The target is a protease from Maritimibacter.

Target sequence: MSDLNGKKIAILATHGFEQSELEVPLDKLKKAGAEVHVIAPEGGEINGWDESDWGRPVKVDLALGDAKAADYDALVLPGGQINPDLLRVNTEALAFVRAAFAGGKTIAAVCHAPWLLVETGIAKGRHMTSYPSVKTDVQNAGGLWEDSAVVTDNGIITSRNPGDLDAFCDKIVEEVNEGTHHRQAA

Starting minibinder: DAAEDARYAQSEKTYVDSLGFYYSYRAAGDEAVVRMVRSFIRWLEERMRAYLRRKGLPDDNFVNV

Predicted starting complex, target first:
Amino acid sequence: MSDLNGKKIAILATHGFEQSELEVPLDKLKKAGAEVHVIAPEGGEINGWDESDWGRPVKVDLALGDAKAADYDALVLPGGQINPDLLRVNTEALAFVRAAFAGGKTIAAVCHAPWLLVETGIAKGRHMTSYPSVKTDVQNAGGLWEDSAVVTDNGIITSRNPGDLDAFCDKIVEEVNEGTHHRQAA
Amino acid sequence: DAAEDARYAQSEKTYVDSLGFYYSYRAAGDEAVVRMVRSFIRWLEERMRAYLRRKGLPDDNFVNV
Repeated sequence: MSDLNGKKIAILATHGFEQSELEVPLDKLKKAGAEVHVIAPEGGEINGWDESDWGRPVKVDLALGDAKAADYDALVLPGGQINPDLLRVNTEALAFVRAAFAGGKTIAAVCHAPWLLVETGIAKGRHMTSYPSVKTDVQNAGGLWEDSAVVTDNGIITSRNPGDLDAFCDKIVEEVNEGTHHRQAA
Repeated sequence: DAAEDARYAQSEKTYVDSLGFYYSYRAAGDEAVVRMVRSFIRWLEERMRAYLRRKGLPDDNFVNV
């Protein structure tokens, strides 16, 4: 229940995130004891997308330009269509993802969010999954795509859609908790 | 204030990027995504117009989608 006490987790998103793919990790990771910050390119609020129409706003805790990846133990990337489409052409967002990777942080991406792993090159040679429409992009980037609820490869966690969120969040807790034992990336 | 001005500058970038997405998905014939991106662009325009009106600036330089 409190496996993540003392951990800080960044959720990076912008407008058009899939509502549950941000809110479920936010709630579950907070309940596991983590301090969770919603980070977005601009401060204020970001608006979700709920299946076929606009969802609800989520408060932004920190603007991306004020955030440092080094301050977090993990990075969570919710999907949606619009959200990761915008982030994958945002130089600051890509730099944040690259910094989290270089720092050995847990990185979890669901649905279309693996587009950020494609754009940063993290996908190359990596076992992963995604929303089905992103499969070819993953494969063209050199990723080893499989149709599974959660795929983990050296601290990089990927899942397909909202139906996978329980498994997705469980794996995040597992990987972040293991990281506190000073695991080194080789 | 400075934070509001920074948010507007980001909105301008987002608007331009989203127009690019709109035309790309329209060319691909993906009607569901086109509808979603159009709705997003219109929502963003409303927020951008509100800012421009508060600053006394022109609010009529938007593309019809």

All structures and binding outcomes here are computed predictions, not measurements.

## Candidate 1

Binder Trp43 rests against target His15, Asn47 and Trp54, while binder Glu45 has no steady partner. What do p.Trp43Phe and p.Glu45Gln do?

They are predicted to diminish binding sharply, and the model cannot place the binder reliably. The smaller ring may cover this patch less well. The starting design remains the current lead.

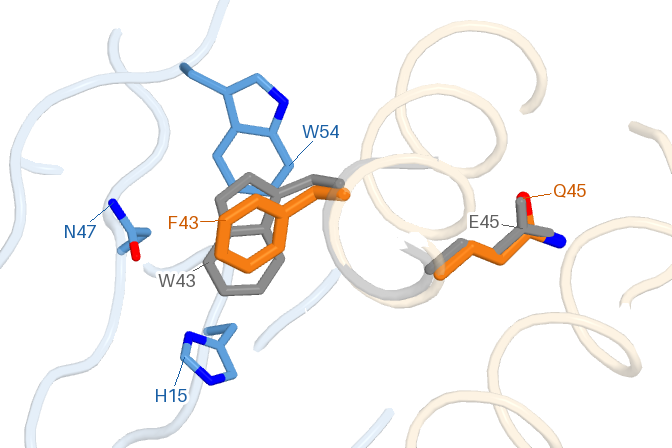
Mutations p.Trp43Phe and p.Glu45Gln are overlaid on the earlier pose near target His15, Asn47 and Trp54, with old side chains gray, new ones orange and target residues blue. Here and below, any dashes link polar atoms that lie close in one sampled model; the text goes by what most predictions agree on, which may be fewer bonds.

## Candidate 2

How do p.Val33Gln, at a contact with target Gln81, and p.Arg35Asn, which has no regular partner, fare together?

Predicted binding is weaker. Binder Gln33 still meets target Gln81 and Asn35 stays unengaged, so the contacts do not explain the decline.

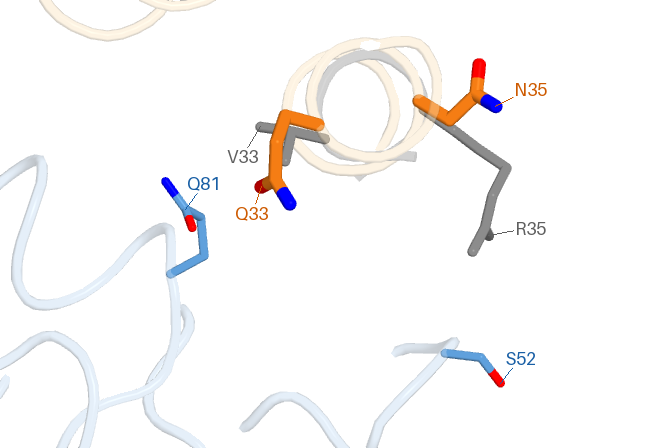
Mutations p.Val33Gln and p.Arg35Asn appear with target Ser52 and Gln81.

## Candidate 3

On the binder's first helix, Arg7 touches target Glu42 and Gly43, Lys13 grazes Val89 and Asn90, and Phe21 covers Asp85, Leu86 and Val89. On its second, Phe40 sits among target His15, Trp54, Ile82 and Leu86. What follows from p.Arg7Ile, p.Lys13Ala, p.Phe21Tyr and p.Phe40Trp?

The set is strongly disfavored by the calculation, with no dependable pose. Tryptophan may crowd the space around Phe40, but any of the four could be responsible.

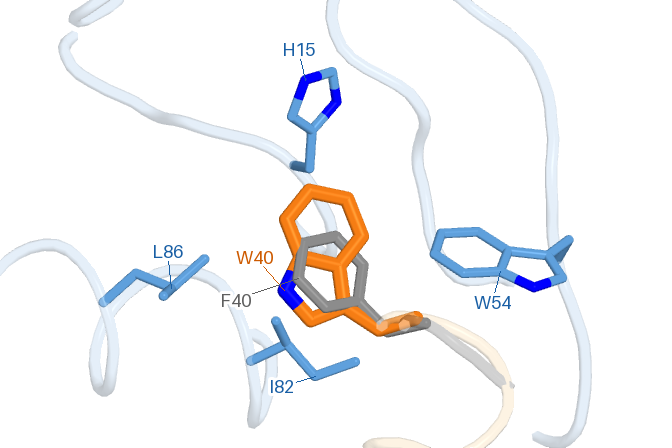
Mutation p.Phe40Trp is overlaid on the earlier pose beside target His15, Trp54, Ile82 and Leu86.

## Candidate 4

Binder Gln10 lies against target Pro41 and Glu42, and binder Met36 against target Trp49, Gln81 and Ile82. What if p.Gln10Lys and p.Met36Tyr join p.Phe21Thr and p.Phe40Gly, which replace the rings bordering target Leu86?

The binder is far less likely to bind, by the model, and its placement is uncertain. Losing both rings probably removes much hydrophobic packing, and glycine can destabilize a helix.

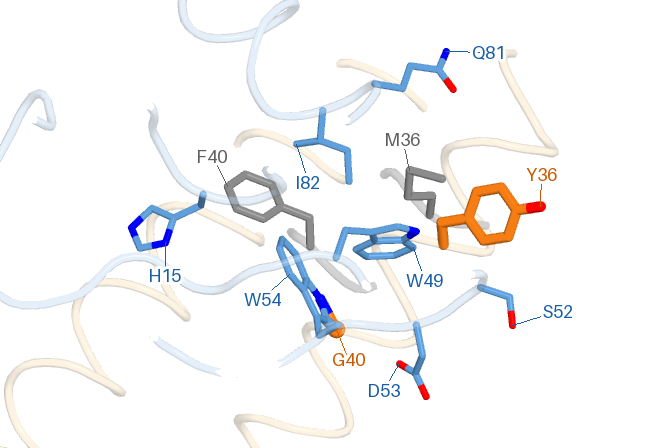
Mutations p.Met36Tyr and p.Phe40Gly appear with target His15, Trp49, Trp54, Gln81 and Ile82.

## Candidate 5

What happens with just p.Phe21Tyr, over target Asp85, Leu86 and Val89, and p.Val33Gln, beside target Gln81?

The modelled interaction gets much weaker, and no convincing pose emerges. Since Gln33 accompanied a smaller loss in candidate 2, the added hydroxyl at position 21 may suit its partly nonpolar surroundings poorly.

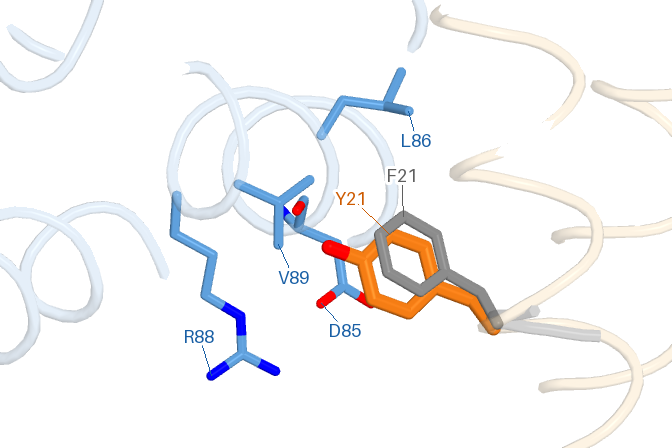
Mutation p.Phe21Tyr is overlaid on the earlier pose near target Asp85, Leu86, Arg88 and Val89.

## Candidate 6

Binder Lys13 only brushes target Val89 and Asn90, and Val37, on the second helix, has no steady partner. What comes of p.Lys13Arg and p.Val37Tyr?

Predicted binding is much stronger, and this candidate becomes the current lead. Binder Tyr37 lies against target Ile82 and Asp85 and hydrogen-bonds to Asp85. Binder Arg13 makes no lasting contact, while Trp43 loses target Asn47 and Trp54. Tyrosine is the likelier source of the gain, reaching a surface that valine could not and offering a hydroxyl to its carboxylate.

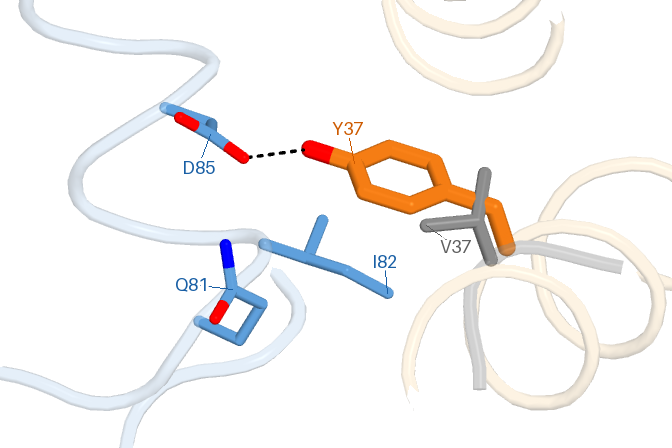
Mutation p.Val37Tyr appears with target Gln81, Ile82 and Asp85.

## Candidate 7

In the current lead, Gln10 meets target Pro41 and Glu42, Phe21 meets Asp85 and Val89, and Tyr37 and Ser39 hydrogen-bond to target Asp85 and Trp54, respectively. How do p.Gln10His, p.Phe21His, p.Tyr37Phe and p.Ser39Pro fare?

They are predicted to diminish binding greatly. Binder Phe37 keeps its packing without the hydrogen bond, and Pro39 hardly reaches target Trp54. Binder His21 bonds to the backbone of target Asp85 but loses Val89. A new salt bridge from binder Arg47 to target Glu42 apparently cannot compensate, and proline may also distort the helix.

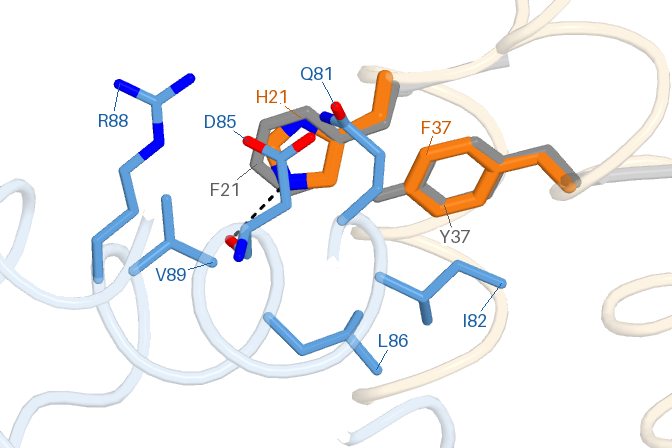
Mutations p.Phe21His and p.Tyr37Phe appear with target Ile82, Asp85, Leu86 and Val89.

## Candidate 8

Binder Met36 touches target Trp49, Gln81 and Ile82, and its neighbor Tyr37 engages target Ile82 and Asp85. What do p.Met36Gln and the reversion p.Tyr37Val do?

The modelled interaction gets far weaker, although binder Trp43 regains its former partners. Gln36 keeps methionine's contacts, whereas Val37 falls short of the target, suggesting that losing tyrosine is the main cost.

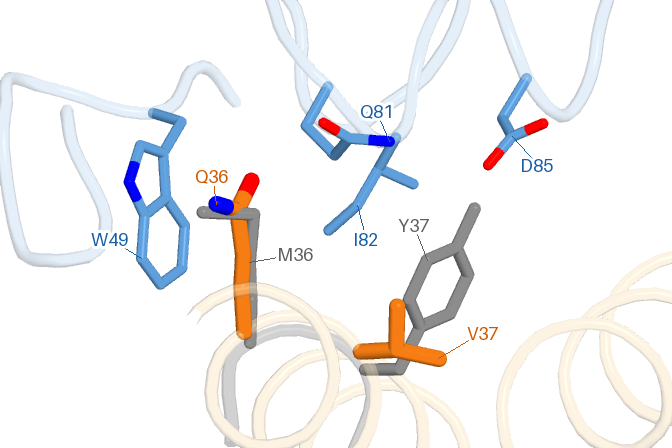
Mutations p.Met36Gln and p.Tyr37Val appear with target Trp49, Gln81, Ile82 and Asp85.

## Candidate 9

Binder Gln10 touches target Pro41 and Glu42, Val33 touches Gln81, Trp43 touches His15, and Arg26 has no steady partner. What about p.Gln10Met, p.Arg26Leu, p.Val33Thr and p.Trp43Phe?

The combination is disfavored by the calculation. All four positions keep the same partners, or lack of them, leaving the cause unclear.

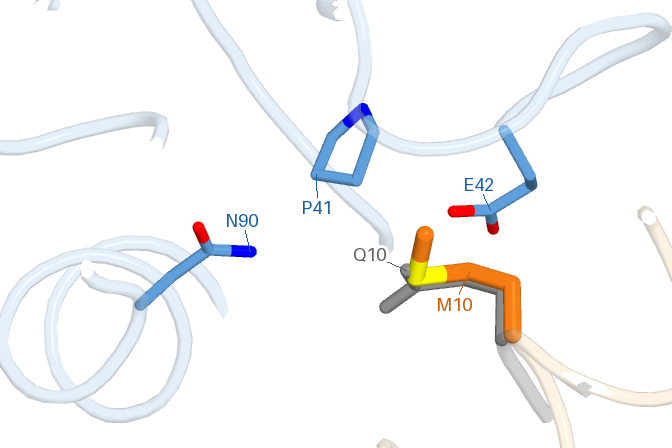
Mutation p.Gln10Met appears with target Pro41, Glu42 and Asn90.

## Candidate 10

Binder Gln10 adjoins target Pro41 and Glu42, Thr14 rests on Leu86, Phe21 covers Asp85 and Val89, and Ser39 bonds to Trp54. What results from p.Gln10Arg, p.Thr14Leu, p.Phe21Asn and p.Ser39Phe?

Predicted binding is much weaker. Binder Arg10 gains a hydrogen bond to the backbone of target Pro41, but Leu14 and Asn21 only skim the surface, and Phe39 trades its hydrogen bond to target Trp54 for packing. Losing that bond and the ring at 21 plausibly outweighs the additions.

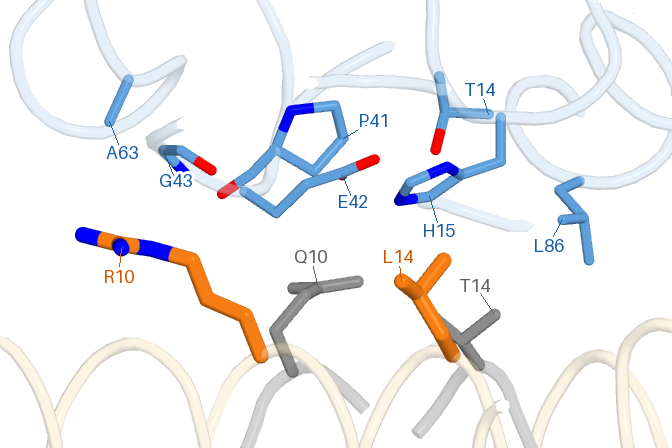
Mutations p.Gln10Arg and p.Thr14Leu appear with target His15, Pro41, Glu42 and Leu86.

## Candidate 11

On the first helix, Asp17 touches target Val89, while Tyr25 lies on target Asp85 and hydrogen-bonds to it and Gln81. How do p.Asp17Ser and p.Tyr25Leu affect the complex?

The binder becomes much less likely to bind, by the model. Its Ser17 scarcely reaches target Val89, and Leu25 has no steady contact. Leucine's side chain cannot hydrogen-bond, which probably matters at this polar site.

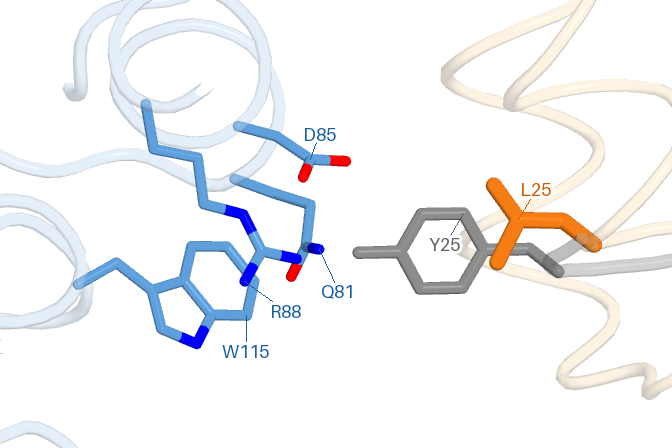
Mutation p.Tyr25Leu appears with target Gln81, Asp85, Arg88 and Trp115.

## Candidate 12

What if p.Tyr25Leu and p.Tyr37Glu replace both tyrosines bonded to target Asp85, alongside p.Gln10Leu by target Pro41 and Glu42 and p.Met36Asp by target Trp49, Gln81 and Ile82?

The calculation strongly disfavors this set and finds no trustworthy pose. Both hydroxyls are gone, and the new carboxylates may repel target Asp85 or sit badly against Ile82.

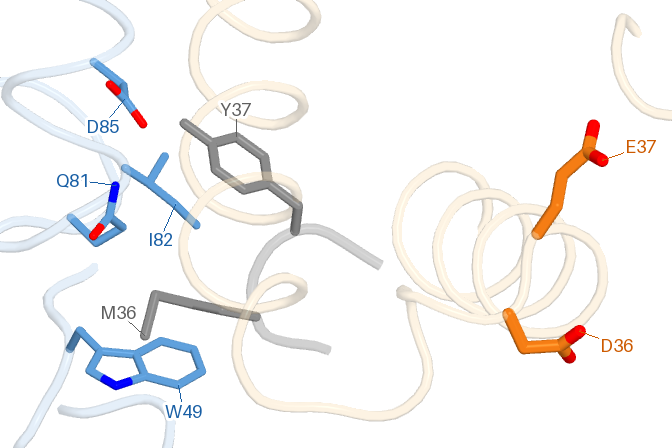
Mutations p.Tyr37Glu and p.Met36Asp are overlaid on the earlier pose near target Trp49, Gln81, Ile82 and Asp85.

## Candidate 13

Binder Asp17 and Phe21 both touch target Val89, while Met36 and Tyr37 share target Ile82. What do p.Asp17Arg, p.Phe21Leu, p.Met36Tyr and p.Tyr37Glu bring?

They are predicted to diminish binding severely, leaving the pose unresolved. Glutamate near target Asp85 is again a suspect, though the reshaped side chains at 21 and 36 could also contribute.

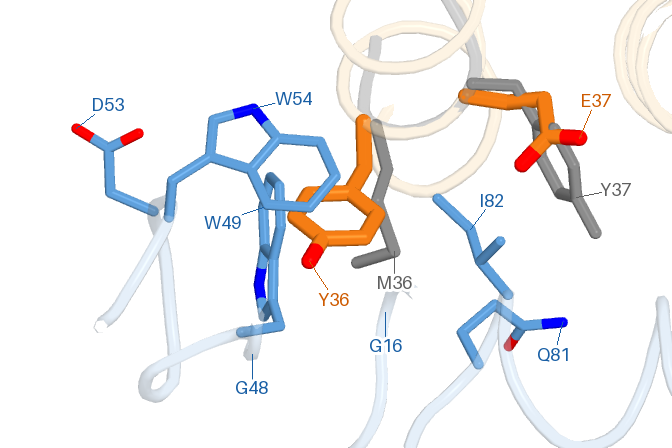
Mutations p.Met36Tyr and p.Tyr37Glu are overlaid on the earlier pose near target Trp49, Trp54, Gln81 and Ile82.

## Candidate 14

How does p.Asp17Ser, by target Val89, fare with p.Tyr25Lys, at the hydrogen bonds to target Gln81 and Asp85?

The modelled interaction gets much weaker. Binder Lys25 forms a salt bridge with target Asp85, but loses Gln81 and approaches the positive Arg88. A neutral hydrogen-bonding ring may suit these mixed charges better. However, Ser17, again barely in contact, is shared with candidate 11 and could contribute to both losses.

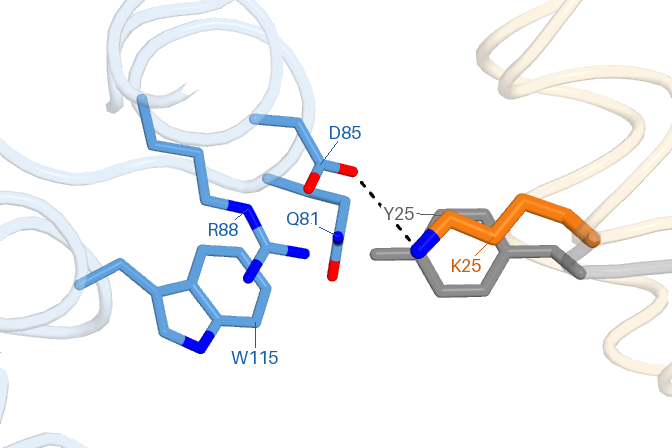
Mutation p.Tyr25Lys appears with target Gln81, Asp85, Arg88 and Trp115.

## Candidate 15

Binder Val33 and Met36 both touch target Gln81, with Met36 also reaching Trp49 and Ile82. What follows from p.Val33Ile and p.Met36Gln?

Predicted binding is essentially unchanged, so the current lead stays. Binder Ile33 retains target Gln81, and Gln36, similar in length to methionine, retains Trp49 and Ile82. This tolerance strengthens the inference that candidate 8 suffered mainly from losing Tyr37.

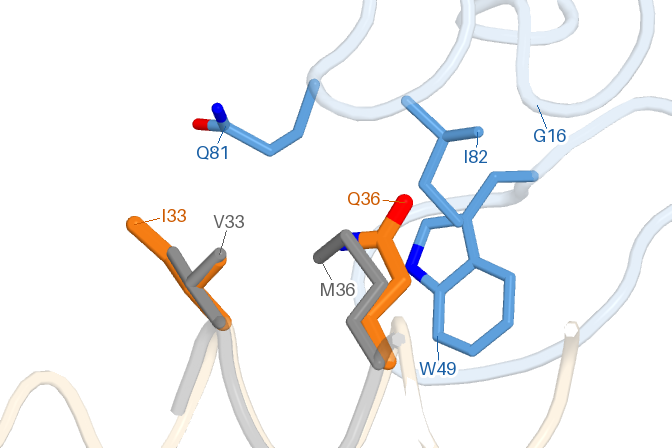
Mutations p.Met36Gln and p.Val33Ile appear with target Trp49, Gln81 and Ile82.

## Candidate 16

Binder Gln10 touches target Pro41 and Glu42, binder Thr14 touches target Leu86, and Ala3 and Glu46 have no steady partners. What do p.Ala3Glu, p.Gln10Asp, p.Thr14Leu and p.Glu46Pro do?

They are predicted to boost binding, and all four enter the current lead. Binder Asp10 and Leu14 lie against target Glu42, and the previously added Arg13 now forms a salt bridge with it. Binder Glu3 and Pro46 stay unengaged, while Asp17 loses target Val89 and Phe40 loses Leu86. The salt bridge may explain the gain, but no single mutation can be credited.

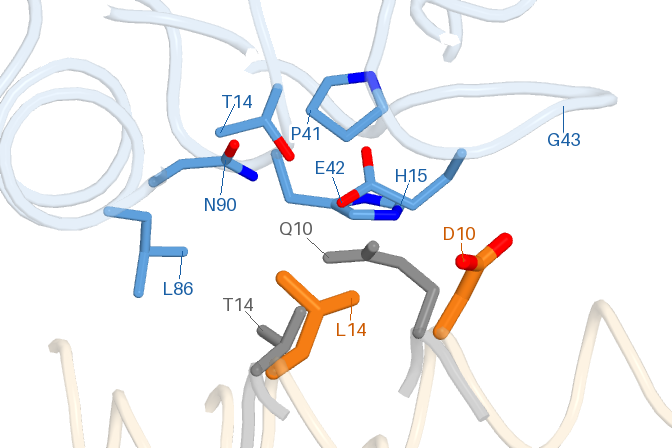
Mutations p.Gln10Asp and p.Thr14Leu appear with target Pro41, Glu42 and Leu86.

## Candidate 17

Binder Tyr37 packs against target Ile82 and bonds to Asp85, while Ser39 bonds to target Trp54. How do p.Tyr37Gln and p.Ser39Asn fare?

This candidate is far less likely to bind, by the model, and has no reliable pose. Amides can hydrogen-bond, but may lack the right geometry here, and glutamine offers no ring for packing.

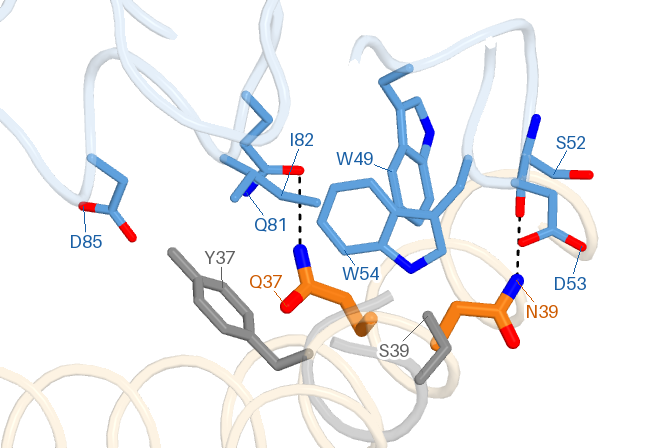
Mutations p.Ser39Asn and p.Tyr37Gln appear with target Trp54, Ile82 and Asp85.

## What the predictions favor

The best design is candidate 16, carrying p.Ala3Glu, p.Gln10Asp, p.Lys13Arg, p.Thr14Leu, p.Val37Tyr and p.Glu46Pro. Its interface is modelled with confidence, and its predicted binding is much stronger than the starting design's.

Final sequence: DAEEDARYADSERLYVDSLGFYYSYRAAGDEAVVRMYRSFIRWLEPRMRAYLRRKGLPDDNFVNV

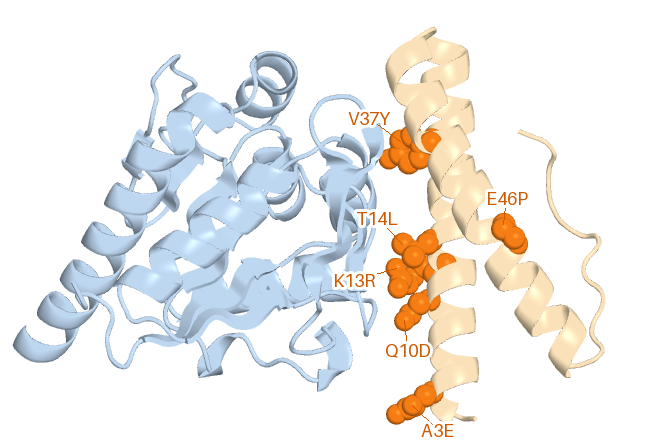
The final complex shows the target in pale blue and the binder in pale orange, with side chains that differ from the start as orange spheres.

The predictions favor tyrosines at binder positions 25 and 37, both packing against and hydrogen-bonding to target Asp85. Around them, they favor phenylalanine at 21 over target Leu86 and Val89, and at 40 among target His15, Trp54 and Ile82. Binder Ser39 supplies a small hydrogen-bonding partner for target Trp54, Trp43 covers target His15, and Arg13 pairs with target Glu42, flanked by Asp10 and Leu14.

Binder positions 33 and 36 allow some latitude, with valine or isoleucine beside target Gln81 and methionine or glutamine against target Trp49 and Ile82.

The calculation disfavors candidates that replace the rings at 21, 25, 37 or 40, alter Ser39, or put acidic side chains at 36 or 37. Because mutations always came in groups, these preferences are inferences about each position.